The target is the tRNA-binding domain of methionine--tRNA ligase from Haemophilus ducreyi.

Target sequence: DFAKLDLRVAKVIQCEAVPESNKLLKFQLDLGDHQRQVLSGIKAAYSKPEELNGRFVIMVANLAPRKMKFGLSEGMILSAGTGGADLFLLSGDCGIRPGMQVK

Starting minibinder, 72 residues: SNNFFLLAGAFSLEFAYALIRAYEGGESFSFVPPKDRALAERYARRLAKARGDEKRMDKILNEFLDEFFGDD

Folding the sequences together gives this model.
Amino acid sequence: DFAKLDLRVAKVIQCEAVPESNKLLKFQLDLGDHQRQVLSGIKAAYSKPEELNGRFVIMVANLAPRKMKFGLSEGMILSAGTGGADLFLLSGDCGIRPGMQVK
Amino acid sequence: SNNFFLLAGAFSLEFAYALIRAYEGGESFSFVPPKDRALAERYARRLAKARGDEKRMDKILNEFLDEFFGDD
């Protein structure tokens, strides 16, 4: 049995490429009362990662952290699409704030 | 699901078990993009042999993630 997913709104504080990877972007995310780093394999769809700064995303907040050679990842950012360049980050309406729970 | 990049981004043993279930169920790895299915199958086979040994499974998963996300 899988644990119930904890879906949260997060604000992108900073997004940058991971030099050793042609797939990964590194996100520093604001969840309101704390921050997290998340690695996400969406570079093909977001080749100018600095343009994501200030955007809101939806993330799974209750995953175990994992230390990879590329860094620590403390969650998963949700997107829609078929992969590669056909990937679009999920967000929310005007007025959402960091840390809001998705219901 | 076509969200394989997101699932791989979760970087968890739950993802490793999902790979094992797909391999052992004889499934086509429909949640994995076609170009990545051979890689996923190779690692799923290794993970299945390591089932129950979480330290070994964790090492294999890290090798998969390093290869999948690495440059070459």

The site combines hydrophobic side chains (target L24, L39, M68, F70, M76) with basic loop residues (target K23, R66, K69). The starting binder, our first lead, meets it with helix 1, helix 4 and the loop after each. All structures and binding outcomes here are computed, and nothing is measured.

## Mutant 1

Relative to the current lead, F5T/F11W/D58E/D71K is predicted to bind about the same. W11 keeps target R66 and M68 but loses target L39 and S73, while T5 gives up only glancing contacts. E58 preserves the salt bridge to target R66, and K71 stays against target E20 and S21. The pose shifts, and gains may offset losses. Nothing is kept.

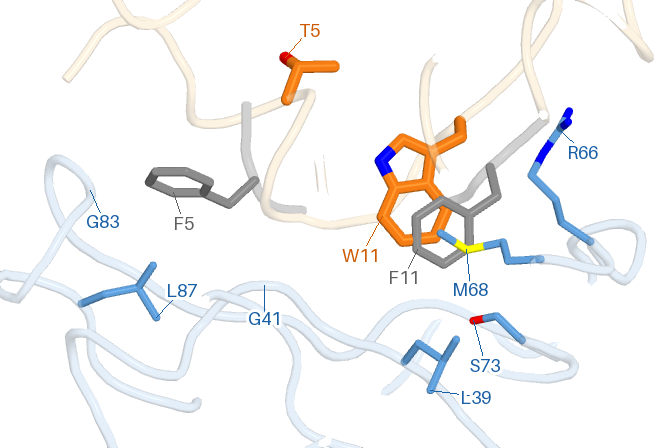
F11W and F5T near target L39, G41, R66 and M68, with old side chains gray, new ones orange and target residues blue. These views use one predicted model apiece and draw its polar contacts as dashes; a bond that most other predictions lack is treated as absent in the text.

## Mutant 2

Note: F5H/F11D/D66N/D71H is expected to leave the complex about as stable. D11 loses the ring's packing and the backbone hydrogen bond to target R66, and H71 trades target E20, S21 and N22 for target K23. In the shifted pose, H5 reaches target G41 and M76, and N66 hydrogen-bonds to the backbone of target K69, possibly compensating. The lead stands.

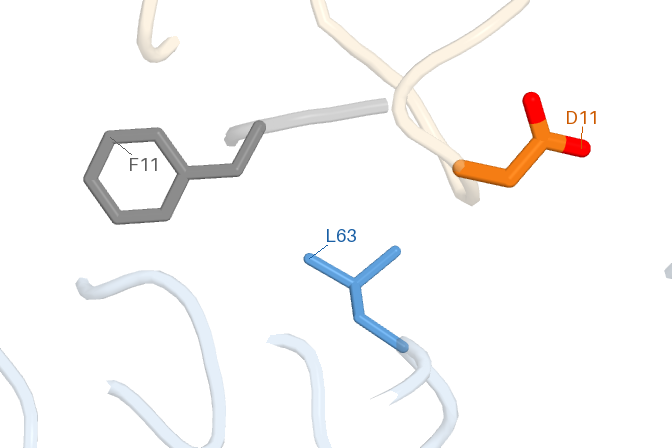
F11D near target L63, with the old binder overlaid on the new pose.

## Mutant 3

Against the target, the D36Y/A38P/D71M variant is predicted to outperform the current lead. In a binder loop, Y36 packs against target K23, where aspartate had no lasting contact; a ring plausibly suits the lysine's aliphatic stem. M71 exchanges target E20, S21 and N22 for a backbone hydrogen bond to that same lysine. P38, in helix 3, stays off the interface. Credit cannot be divided, and all three carry forward.

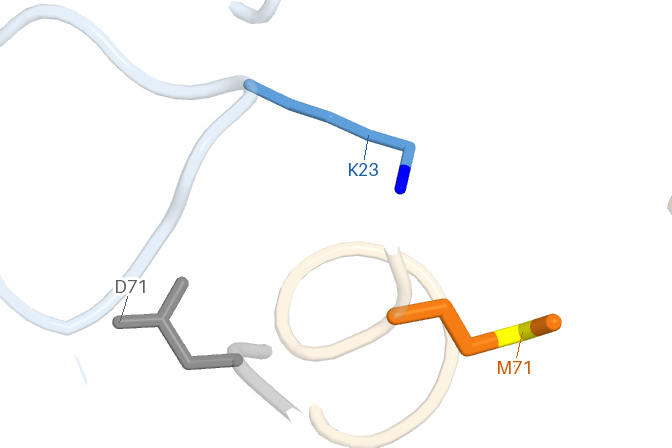
D71M beside target K23, with the old binder overlaid on the new pose.

## Mutant 4

Relative to the current lead, F11L/N62T/G70A has similar predicted binding. L11 retains the backbone hydrogen bond to target R66 but sheds the aromatic packing. T62 holds that arginine while losing the backbone of target K67, and A70 only grazes the surface. A shift brings binder F4 and F5 into contact, perhaps balancing the losses. The lead is unchanged.

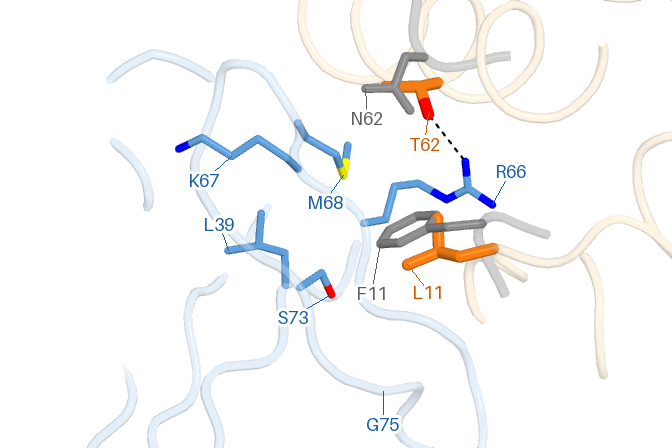
F11L and N62T with target L39, R66, K67 and M68.

## Mutant 5

Note: N62S/D66N/M71R is expected to weaken the complex. S62 still hydrogen-bonds to target R66 but loses the backbone of target K67. N66 repeats the aspartate's contacts, and R71 adds a backbone bond to target N22 as the pose moves. Removing an acid and adding an arginine near target lysines may be electrostatically unfavorable. The set is dropped.

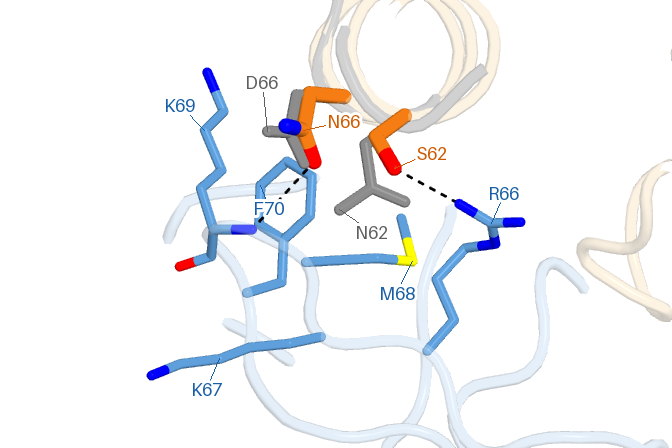
D66N and N62S along target R66 through F70.

## Mutant 6

Against the target, the L7Q/A8Q/D66N variant is modelled as better than the current lead. Two previously idle helix 1 positions now engage. Q7 hydrogen-bonds through its backbone to target S40 and G41, bonds to the backbone of target G84, and lies against target G41, G83 and L87. Glutamine may suit this glycine-rich surface, where backbone groups are accessible. Q8 rests on target M76, and N66 keeps the existing contacts with target K69. The gain plausibly comes from helix 1, though no mutation is isolated. All three join the lead.

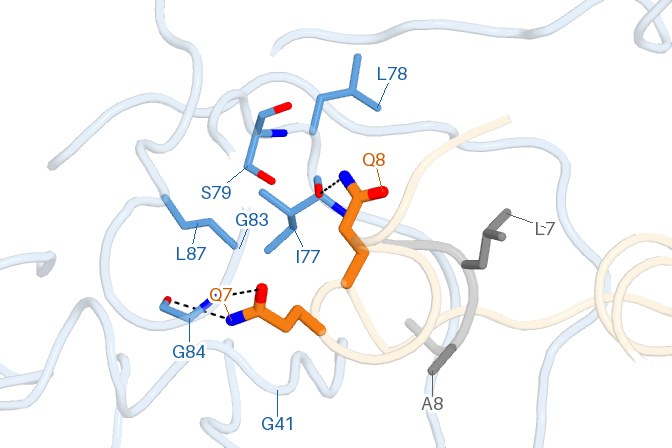
L7Q and A8Q near target G41, G83, G84 and L87, with the old binder overlaid on the new pose.

## Mutant 7

Relative to the current lead, F11T/P34E/F68Y is predicted to bind comparably. In this lead, F11 contributes only a backbone hydrogen bond to target R66, which threonine also supplies. Y68 meets target K23 as phenylalanine does, and loop position 34 remains out of contact. The lead stays.

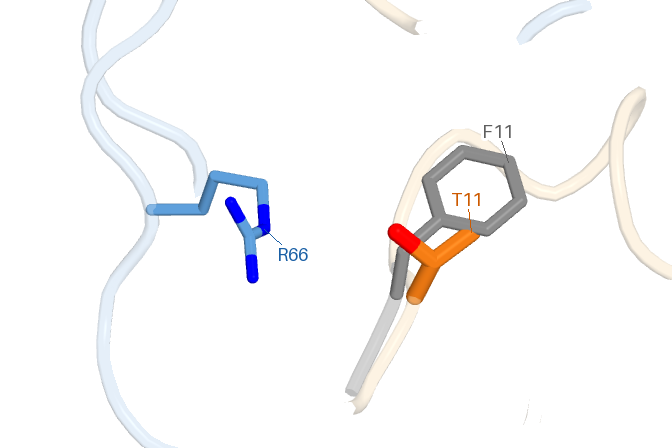
F11T beside target R66.

## Mutant 8

Note: S1W/G9Q/D58Y is expected to loosen the complex. Y58, in helix 4, forfeits the salt bridge to target R66, while W1 and Q9 merely brush the surface. The pose shifts, and binder Q7 loses its backbone bonds to target S40 and G41. Either loss could explain the decline. None is adopted.

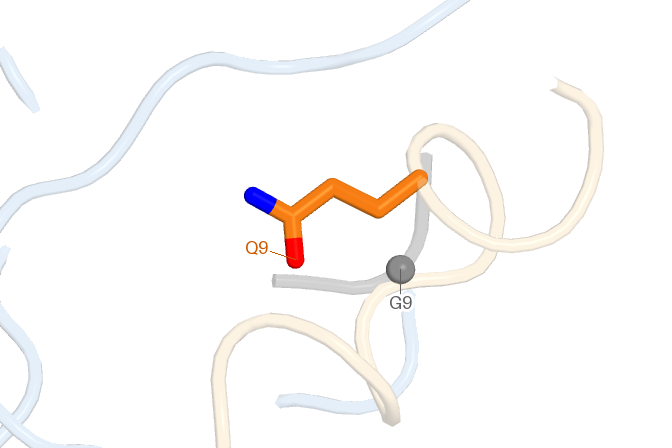
G9Q with the old binder overlaid on the new pose and no target residue near enough to draw.

## Mutant 9

Against the target, the Q7L/Y36D/N62D variant is predicted to perform far worse than the current lead. L7 keeps none of the glutamine's contacts. D36 and D62 form salt bridges with target K23 and R66 respectively, but the tyrosine packing and the bond to target K67 disappear. In the altered pose, binder Q8 and M71 also let go. Charge pairing apparently cannot cover these combined losses, and the set is discarded.

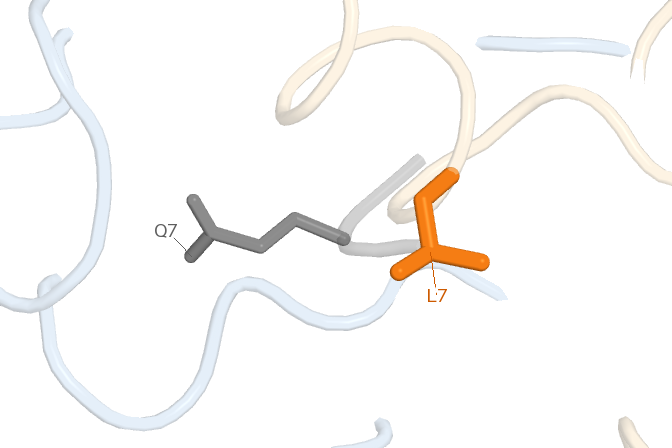
Q7L with the old binder overlaid on the new pose and no target residue within drawing range.

## Mutant 10

Relative to the current lead, P34E/N62T/F68Y/G70A is predicted to bind better. T62 keeps the hydrogen bond to target R66 and loses the one to target K67. Y68 preserves the contacts with target K23, A70 remains marginal, and E34 makes no lasting contact. Target R66 gains a backbone bond with binder D58 but loses packing from binder L65. These small changes do not clearly explain the gain, and each mutation has already appeared in a neutral set. All four carry forward.

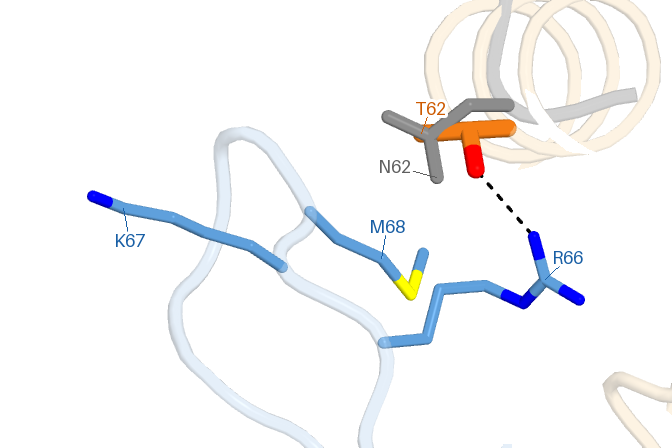
N62T with target R66, K67 and M68.

## Mutant 11

Note: Q7A/G9N/F29K is expected to leave binding essentially unchanged. A7 loses the whole glutamine network, and binder F4 and Q8 lose packing. However, N9 settles on target M76 and binder N3 takes over target G83 and G84, suggesting that other residues can serve this patch. K29 stays off the interface. The lead is retained.

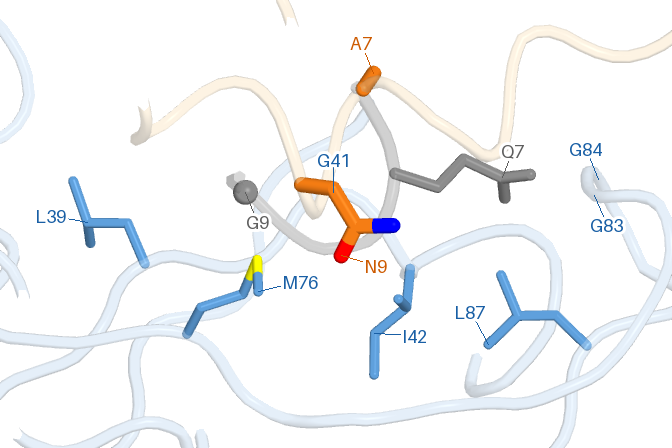
Q7A and G9N near target G41, M76, G83 and G84.

## Mutant 12

Against the target, the Q8Y/F11Y/F69I variant is computed to fare far worse than the current lead. No reliable pose emerges, so its contacts are unknown. In the lead, F69 of helix 4 nestles among target K23, L24, G41, M68 and F70, a space that smaller, branched isoleucine may fill poorly. The tyrosines could also disturb packing at target M76 and M68. Nothing carries forward.

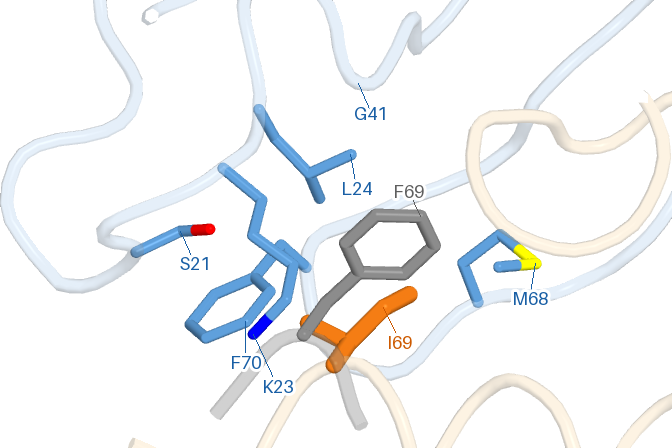
F69I with target S21, K23, L24, G41, M68 and F70.

## Mutant 13

Relative to the current lead, A10W/M71H/D72T shows about the same predicted binding. W10 turns a light touch on target M76 into packing, although binder F11 stops packing against target R66. H71 maintains the backbone bond to target K23, and T72 remains peripheral. The lead holds.

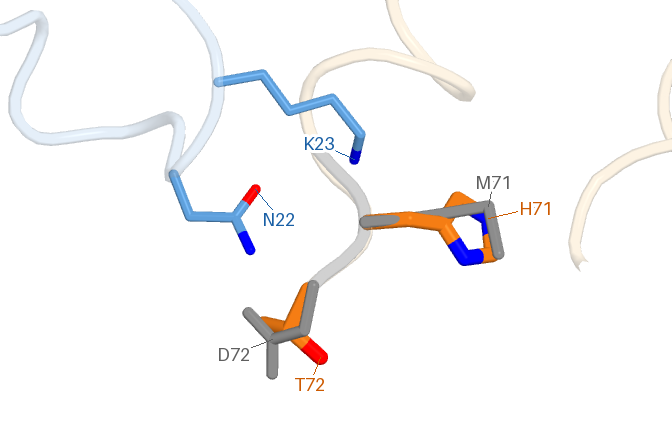
M71H and D72T beside target N22 and K23.

## Mutant 14

Note: L65I/N66L/D72W is expected to weaken the complex greatly. The binder cannot be placed with confidence, so the cause is uncertain. Leucine lacks the amide with which N66 can hydrogen-bond to the backbone of target K69. Positions 65 and 72 only skim the target in the lead, but β-branched I65 might unsettle helix 4, and W72 replaces an acid with bulk. The set is rejected.

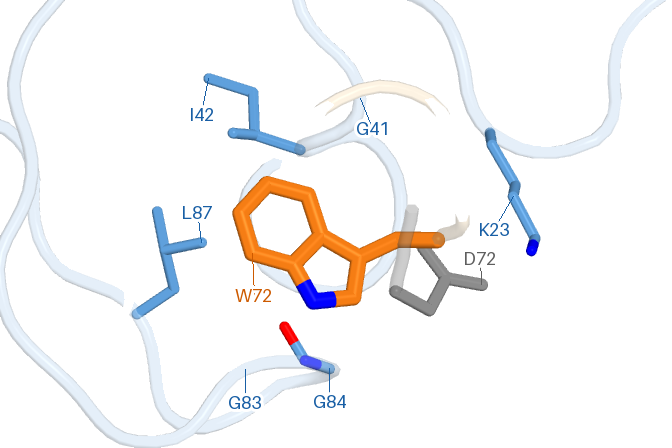
D72W with target K23, G41, I42 and L87, the old binder overlaid on the new pose.

## Final design

The best design is mutant 10, carrying L7Q/A8Q/P34E/D36Y/A38P/N62T/D66N/F68Y/G70A/D71M. It is predicted to bind far better than the start, with moderate confidence in the modelled interface.

Final sequence: SNNFFLQQGAFSLEFAYALIRAYEGGESFSFVPEKYRPLAERYARRLAKARGDEKRMDKILTEFLNEYFAMD

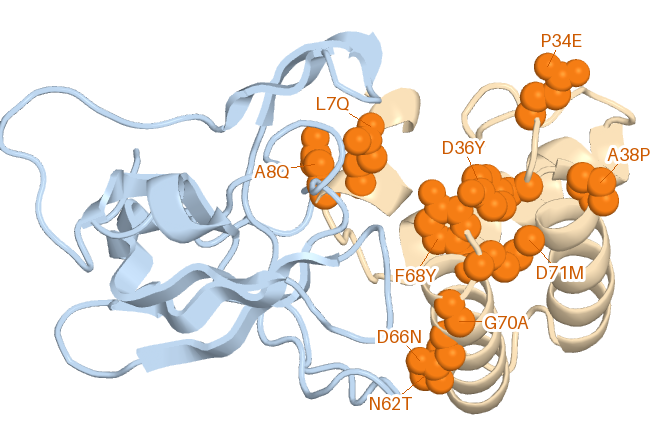
The final complex, with the target pale blue, the binder pale orange and side chains that differ from the start as orange spheres.

## What this target wants

The predictions favor aromatic packing around target K23, supplied by binder Y36, Y68 and F69, with F69 also reaching target L24, M68 and F70. Along helix 4, they favor an acid at 58 and a hydrogen-bonding residue such as threonine at 62, both facing target R66, plus a polar residue at 66 for the backbone of target K69. In helix 1, F4 and Q7 cover the glycine-rich patch and Q8 meets target M76, although nearby residues can apparently stand in. Binder positions 11 and 71 bond through their backbones and accept several side chains.

The changes to avoid are inferred from combined mutations. They are removing the acid at 58, replacing the ring at 69, placing leucine at 66, and giving up Q7 and Y36 together, even in exchange for new salt bridges.